# A nanobody against the bacterial UPF0235 protein DRQ25_13985

The starting design is a 126-residue nanobody with no reliably predicted position on its target, the bacterial UPF0235 protein DRQ25_13985. Nothing here is measured: the structures are computed, and every binding outcome is inferred from them.

Target sequence: MRGENGILHLRIKVIPRAGITEVRGRMADNTVKIALNAPPSDGKANAELIKFLAGEFATRSSSVSILSGNSSRKKLIAIASYSKIPGWFREQVP

Starting nanobody: QVQLQESGGGLVQAGGSLRLSCAASGNISSIIIYGWYRQAPGKERELVASIFSNGGTAYADSVKGRFTISRDNAKNTVYLQMNSLKPEDTAVYYCAAGTEKDSNFFVFGFRDPSYWGQGTQVTVSS

Folding the sequences together gives this model.
Amino acid sequence: MRGENGILHLRIKVIPRAGITEVRGRMADNTVKIALNAPPSDGKANAELIKFLAGEFATRSSSVSILSGNSSRKKLIAIASYSKIPGWFREQVP
Amino acid sequence: QVQLQESGGGLVQAGGSLRLSCAASGNISSIIIYGWYRQAPGKERELVASIFSNGGTAYADSVKGRFTISRDNAKNTVYLQMNSLKPEDTAVYYCAAGTEKDSNFFVFGFRDPSYWGQGTQVTVSS
Repeated sequence: MRGENGILHLRIKVIPRAGITEVRGRMADNTVKIALNAPPSDGKANAELIKFLAGEFATRSSSVSILSGNSSRKKLIAIASYSKIPGWFREQVP
Repeated sequence: QVQLQESGGGLVQAGGSLRLSCAASGNISSIIIYGWYRQAPGKERELVASIFSNGGTAYADSVKGRFTISRDNAKNTVYLQMNSLKPEDTAVYYCAAGTEKDSNFFVFGFRDPSYWGQGTQVTVSS
């Protein structure tokens, strides 16, 4: 099921230096934990995150934006022009 | 709670410009995001622009480069500057706001924002 067209917003917490890039679950405030197979150095972890999210939402990397937390593990993301919504992004309430 | 009041809609020729305003009042310190939605006749409501409390903005691809969302914190007002308007932009435009406790921002975007304005009509003639 597709959500509203336009823009999705996502809060994430990054876990760098993982063996594989993957979603690790959600925190109580619905922040999504994402492990990244990338060093924590600026740019590389962010690039891996953008690439992962673009793949998951079937959109261009240029349509994935880090709105806050560029140098922080906690980040606010906007995703535009998506054609897919991954299962881990479904409704937050049971 | 929060009240949102839109203004600035109207009739404009294609290629023209229009600025929408959304005045926010009440317990606005809890708002983390404002957005502009639009709904054309017979279509579903869509989010076209958003602005976060830290100033970050995002746009739907259909309006990127033509629309600019901004805010004046002194006036507690959010604006949508719409340039290079097309007949396809004809819609009722709604201001919406969400708080940290509105998890809606993290599921299907702005699915059910807690606060909505009444809407303002924008009509773009060819």

Residues are numbered sequentially along each chain, without an antibody numbering scheme. Every replacement is in the nanobody, and each design is built on and compared with the baseline, the best design up to that point.

## The CDR2 and CDR3 loops

What does N54D do in CDR2, where N54 has no contacts that can yet be assigned?

The result is a predicted loss, and the starting design remains the baseline. Aspartate adds a negative charge with little change in shape, but the nanobody still has no settled pose, so contacts cannot explain the result.

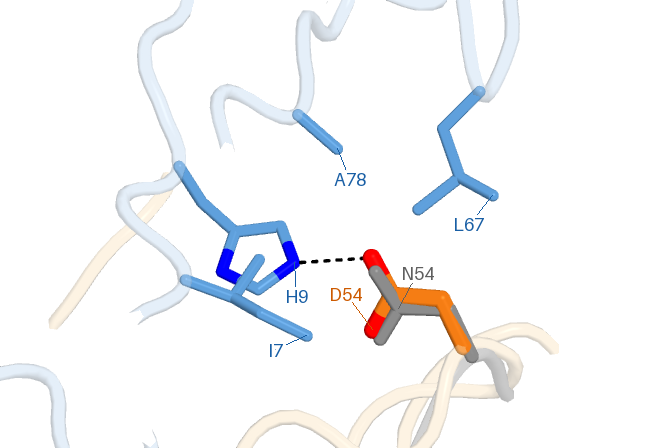
N54D near target I7, H9, L67 and A78, with the old binder laid onto the new pose; the old side chain is gray, the new one orange and target residues blue. Here and below, any dashes link polar atoms that lie close in one sampled model; the description keeps to bonds found in a majority of the models.

How does G109S fare in CDR3, where G109 likewise has no known partner?

Predicted affinity stays about the same, and the replacement is set aside. Adding a small polar side chain leaves the pose as uncertain as before.

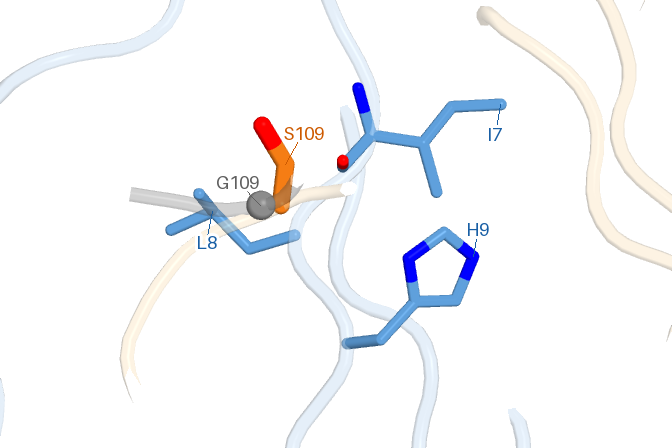
G109S with target I7, L8 and H9.

What follows from F110Y, which adds a hydroxyl to a CDR3 ring whose contacts are also undefined?

This design brings a large predicted gain and becomes the baseline. The nanobody now takes a definite position, with Y110 against target L8, I85, F89 and V93. An aromatic ring suits this hydrophobic patch. Since phenylalanine has one too, the hydroxyl presumably helps favor this placement, although no hydrogen bond appears here to account for it.

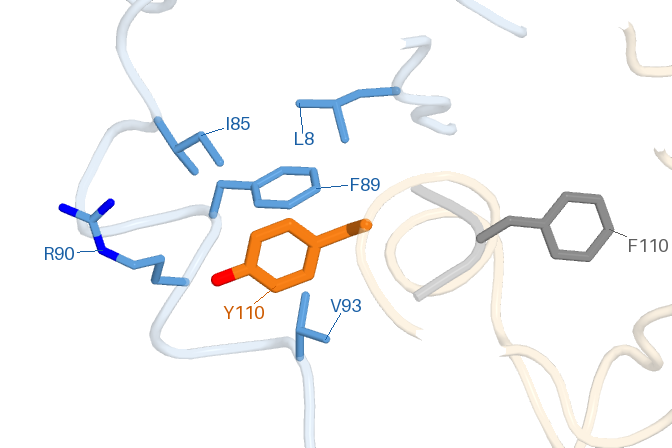
F110Y with target L8, I85, F89, R90 and V93, the old binder laid onto the new pose.

CDR3 residue F106 lies against target L10, V32, F89, Q92 and V93. What happens with F106V?

Predicted affinity increases, and V106 is carried forward. Valine keeps the contacts with target F89, Q92 and V93 while giving up L10 and V32. A compact hydrophobic side chain may fit beside the helix bearing F89 and Q92 with less crowding. Touching more residues need not mean fitting better.

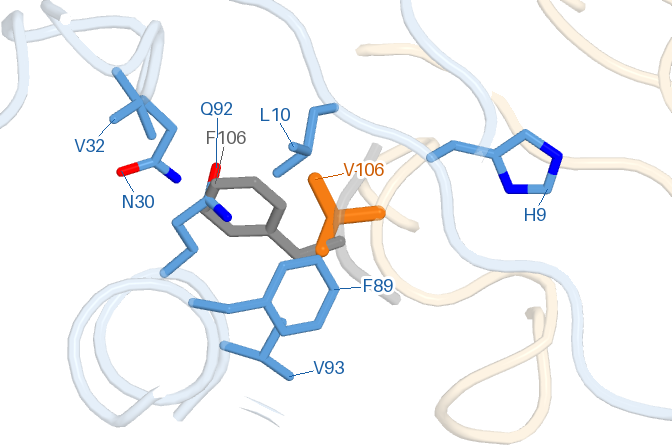
F106V with target H9, L10, N30, V32, F89, Q92 and V93.

## Around the target strands bearing H9, L67 and L76

In CDR2, F52 rests on target H9, L67 and L76. What is the effect of F52E?

A large predicted loss follows, so F52 stays. The nanobody no longer has a dependable pose. The likely problem is the charge: a carboxylate placed against two leucines would shed water and get little in return.

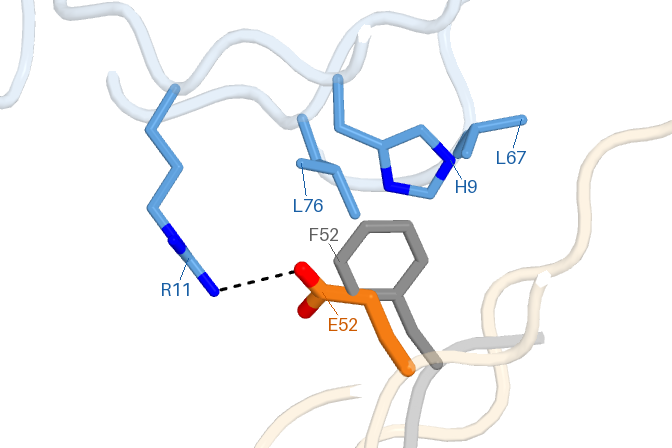
F52E with target H9, R11, L67 and L76.

T57 in CDR2 grazes target L67, and N104 in CDR3 grazes target N30. How does T57R+N104G compare?

The pair gives a predicted gain, and both replacements enter the baseline. R57 still only brushes target L67, G104 has no lasting contact, and a salt bridge between framework E44 and target R2 disappears. The contacts do not explain the improvement. Glycine might let CDR3 bend more comfortably, but neither replacement can be credited separately.

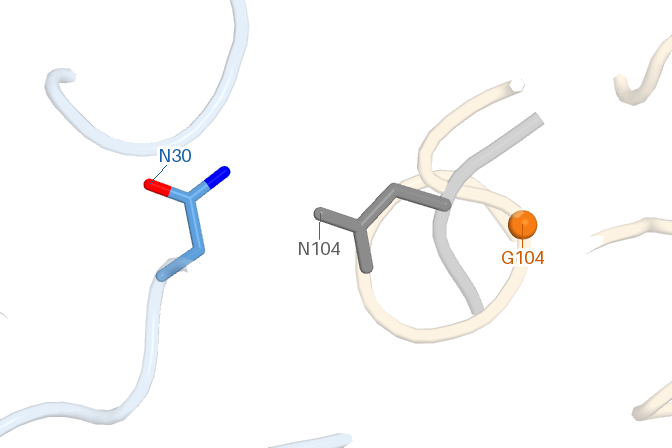
N104G with target N30.

Within CDR3, V107 sits against target V93, while G109 lightly touches target I7, L8 and Y82. What comes of V107D+G109N?

Predicted affinity decreases sharply, and neither replacement is kept. D107 only skims target F89, while N109 presses against target L8, H9 and F89. Nanobody F105 loses its packing on target H9 and L76, and framework S62 loses a hydrogen bond to target N5. Charge at a hydrophobic contact, added bulk at the glycine, or both could be responsible.

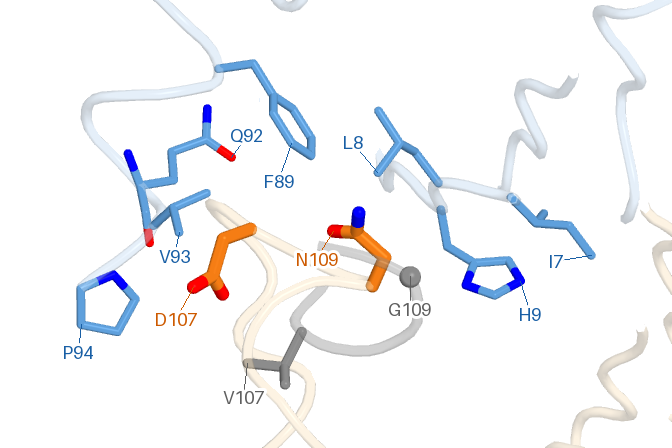
V107D+G109N with target I7, L8, H9, F89, Q92, V93 and P94, the old binder laid onto the new pose.

What about F52N+R111Q, which replaces the CDR2 ring on target H9, L67 and L76 and a CDR3 arginine lying on target V93?

Predicted affinity holds about level, and the baseline stands. N52 makes only glancing contact with the two leucines, and Q111 still lies on target V93. Elsewhere, nanobody S103 reaches target P94, F105 reaches target L67, and Y110 trades packing on target R90 for a hydrogen bond to it. These adjustments may offset the missing ring. In this pairing at least, position 52 tolerates a neutral polar residue, which supports charge as the trouble with glutamate.

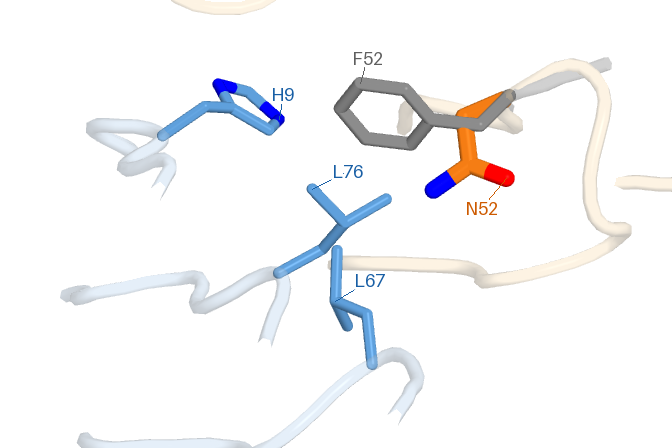
F52N with target H9, L67 and L76.

G56 in CDR2 makes slight contact with target L67. What does G56P do?

The design shows a predicted gain, and P56 joins the baseline. Proline packs against target L67 and L76, and the backbone of nanobody F105 gains a hydrogen bond to target H9. In exchange, F52 comes off target L67, and F105 stops packing on target H9 and L76. Proline's nonpolar ring suits the leucines, and its restricted backbone may also steady the CDR2 turn.

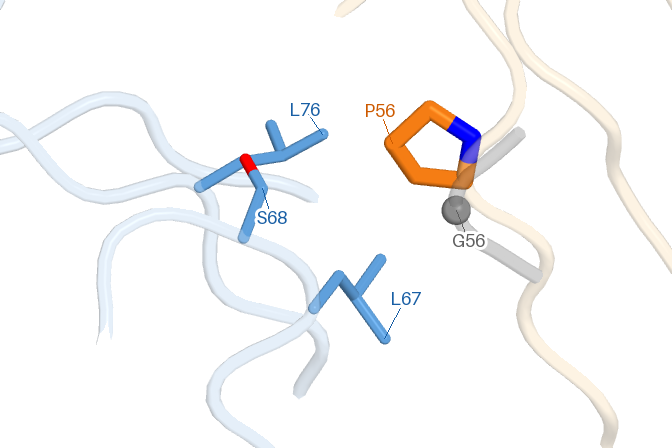
G56P with target L67, S68 and L76.

## Near target R11, N30 and H9

In CDR3, E100 forms a salt bridge with target R11, while D112 has no persistent partner. Where does E100K+D112P leave the design?

There is no clear predicted change, and the pair is not adopted. Neither K100 nor P112 holds a steady contact, and Y110 stops packing on target R90. However, nanobody I33 and F105 now lie against target H9, and R111 hydrogen-bonds to the backbone of target P94. The salt bridge appears dispensable here, perhaps because the new contacts compensate.

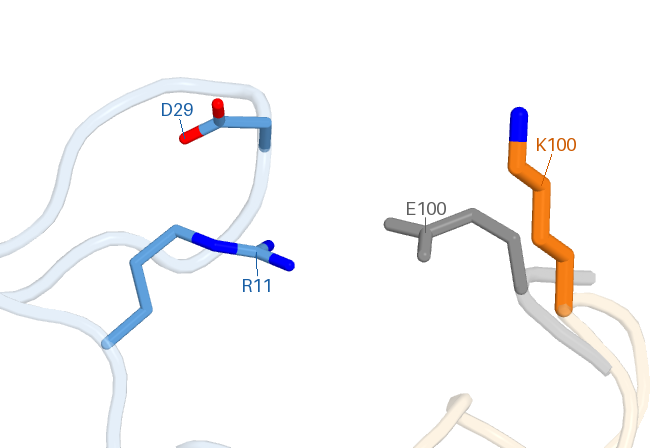
E100K with target R11 and D29.

A58 in CDR2 sits against target L67, and S103 in CDR3 just reaches target N30. How does A58F+S103R fare?

Predicted affinity decreases steeply, so the baseline is retained. No trustworthy pose remains. Both replacements put a large side chain where a small one was: phenylalanine may crowd target L67, and arginine may fit poorly near target N30. Their effects cannot be separated.

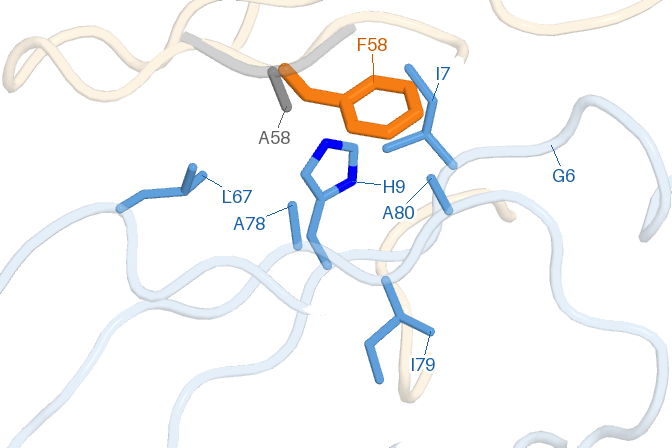
A58F with target G6, I7, H9, L67, A78, I79 and A80, the variant laid onto the earlier design's pose.

CDR3 residue F108 hydrogen-bonds to target H9 through its backbone. What is the result of F108T?

It is a large predicted loss, and F108 is kept. T108 hardly touches target H9. Nanobody F105 loses target L10 and V106 loses target V93, although A58 gains contact with target I7 and V107 with target H9. Threonine has the same backbone groups, so the effect is probably indirect: the phenyl ring may support the loop shape that presents them.

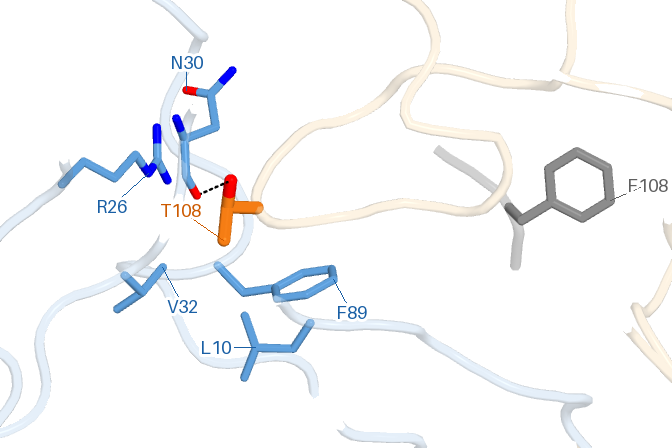
F108T with target L10, R26, N30, V32 and F89, the old binder laid onto the new pose.

## Along the leucine face and the patch around target V93

R57 in CDR2 only brushes target L67. What does R57Y change?

Predicted affinity is essentially unchanged, and R57 remains. Tyrosine touches target L67 just as lightly. With a cation and an aromatic ring performing alike, this side chain probably contributes little directly.

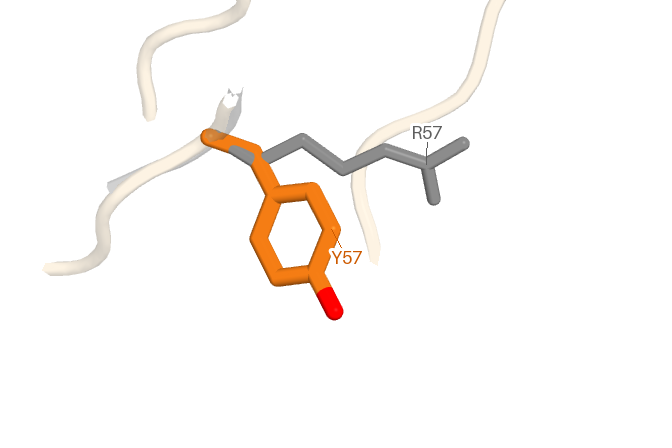
R57Y, with no target residue near enough to be drawn.

S50 in CDR2 hydrogen-bonds to target H9, and V107 in CDR3 rests on target V93. What happens with S50Y+V107K?

The predicted loss is large, and both replacements are dropped. The nanobody adopts a different pose. Y50 still hydrogen-bonds to target H9 and also packs against target M1, I7, L67 and A78, while K107 ends up grazing target N46 and K75. Bulk at 50 or charge at 107 may disrupt the earlier fit. Both designs with a charged residue at 107 fare poorly, but each includes a second replacement.

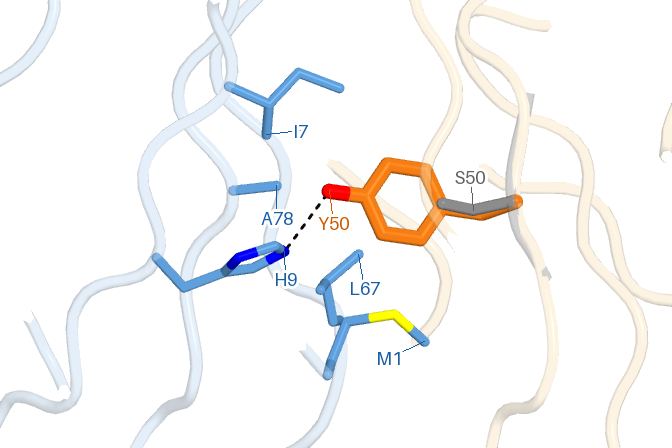
S50Y with target M1, I7, H9, L67 and A78, the old binder laid onto the new pose.

What does S103T do to the CDR3 serine that lightly touches target N30?

Predicted affinity is about even with the baseline, which keeps S103. Threonine brushes target N30, Q92 and V93, and nanobody F105 regains packing on target H9. There seems to be room for an extra methyl group, but no evident benefit from it.

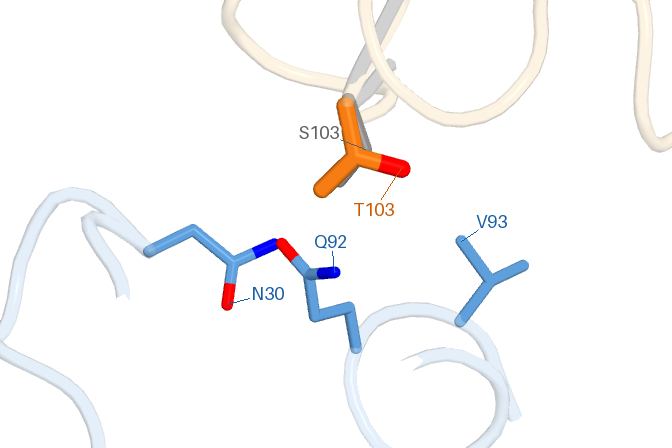
S103T with target N30, Q92 and V93.

Y110 in CDR3 lies against target L8, I85, F89, R90 and V93. How does Y110G compare?

Predicted affinity decreases greatly, so Y110 stays. Glycine makes no steady contact, and the pose shifts. Nanobody F105 loses its backbone hydrogen bond to target H9 and its packing on R11, and V106 leaves target F89. New contacts form, from A58 to target I7, S103 to target R11 and F105 to target F89, but evidently do not compensate. The tyrosine likely anchors CDR3 on this patch.

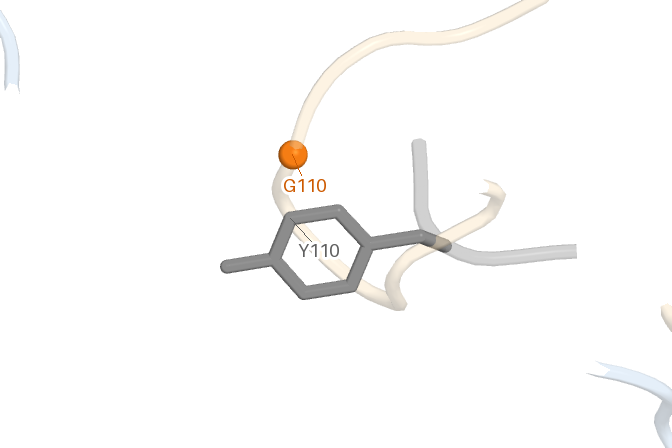
Y110G, the old binder laid onto the new pose, with no target residue near enough to be drawn.

## What this target wants from a binder

The best design overall carries G56P+T57R+N104G+F106V+Y110 in place of F110, with a confidently modelled interface and a large predicted gain over the start.

Final nanobody: QVQLQESGGGLVQAGGSLRLSCAASGNISSIIIYGWYRQAPGKERELVASIFSNGPRAYADSVKGRFTISRDNAKNTVYLQMNSLKPEDTAVYYCAAGTEKDSGFVVFGYRDPSYWGQGTQVTVSS

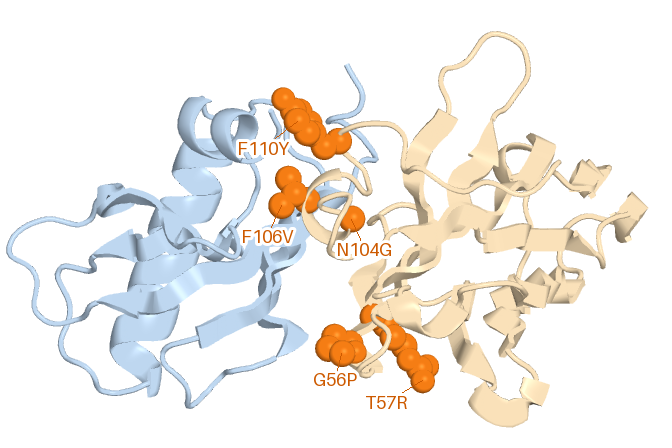
The whole final complex, with the target pale blue, the nanobody pale orange and side chains that differ from the start as orange spheres.

The predictions favor a CDR3 that covers the target's hydrophobic patch around L8, I85, F89 and V93. Tyrosine at nanobody position 110 does much better than phenylalanine or glycine. Beside it, a compact valine is preferred at 106, and V107 adds nonpolar contact. Phenylalanine is favored over threonine at 108, whose backbone joins that of F105 in hydrogen-bonding to target H9.

On target L67 and L76, the predictions favor nonpolar contact from CDR2, most clearly proline at 56, accompanied by F52 and a small A58. Nanobody S50 hydrogen-bonds to target H9. Framework E46, L47, A60, D61 and S62 extend the modelled interface to target N5, I7, R60, S63 and S81, though their importance is untested. Position 57 accepts arginine or tyrosine, 103 accepts serine or threonine, and the salt bridge from E100 appears optional.

The clearest things to avoid, by these predictions, are a negative charge at 52 and removal of the ring at 108 or 110. Charge at 107 and added bulk at 50, 58 or 109, as well as arginine at 103, are also suspect, though that evidence comes from paired replacements.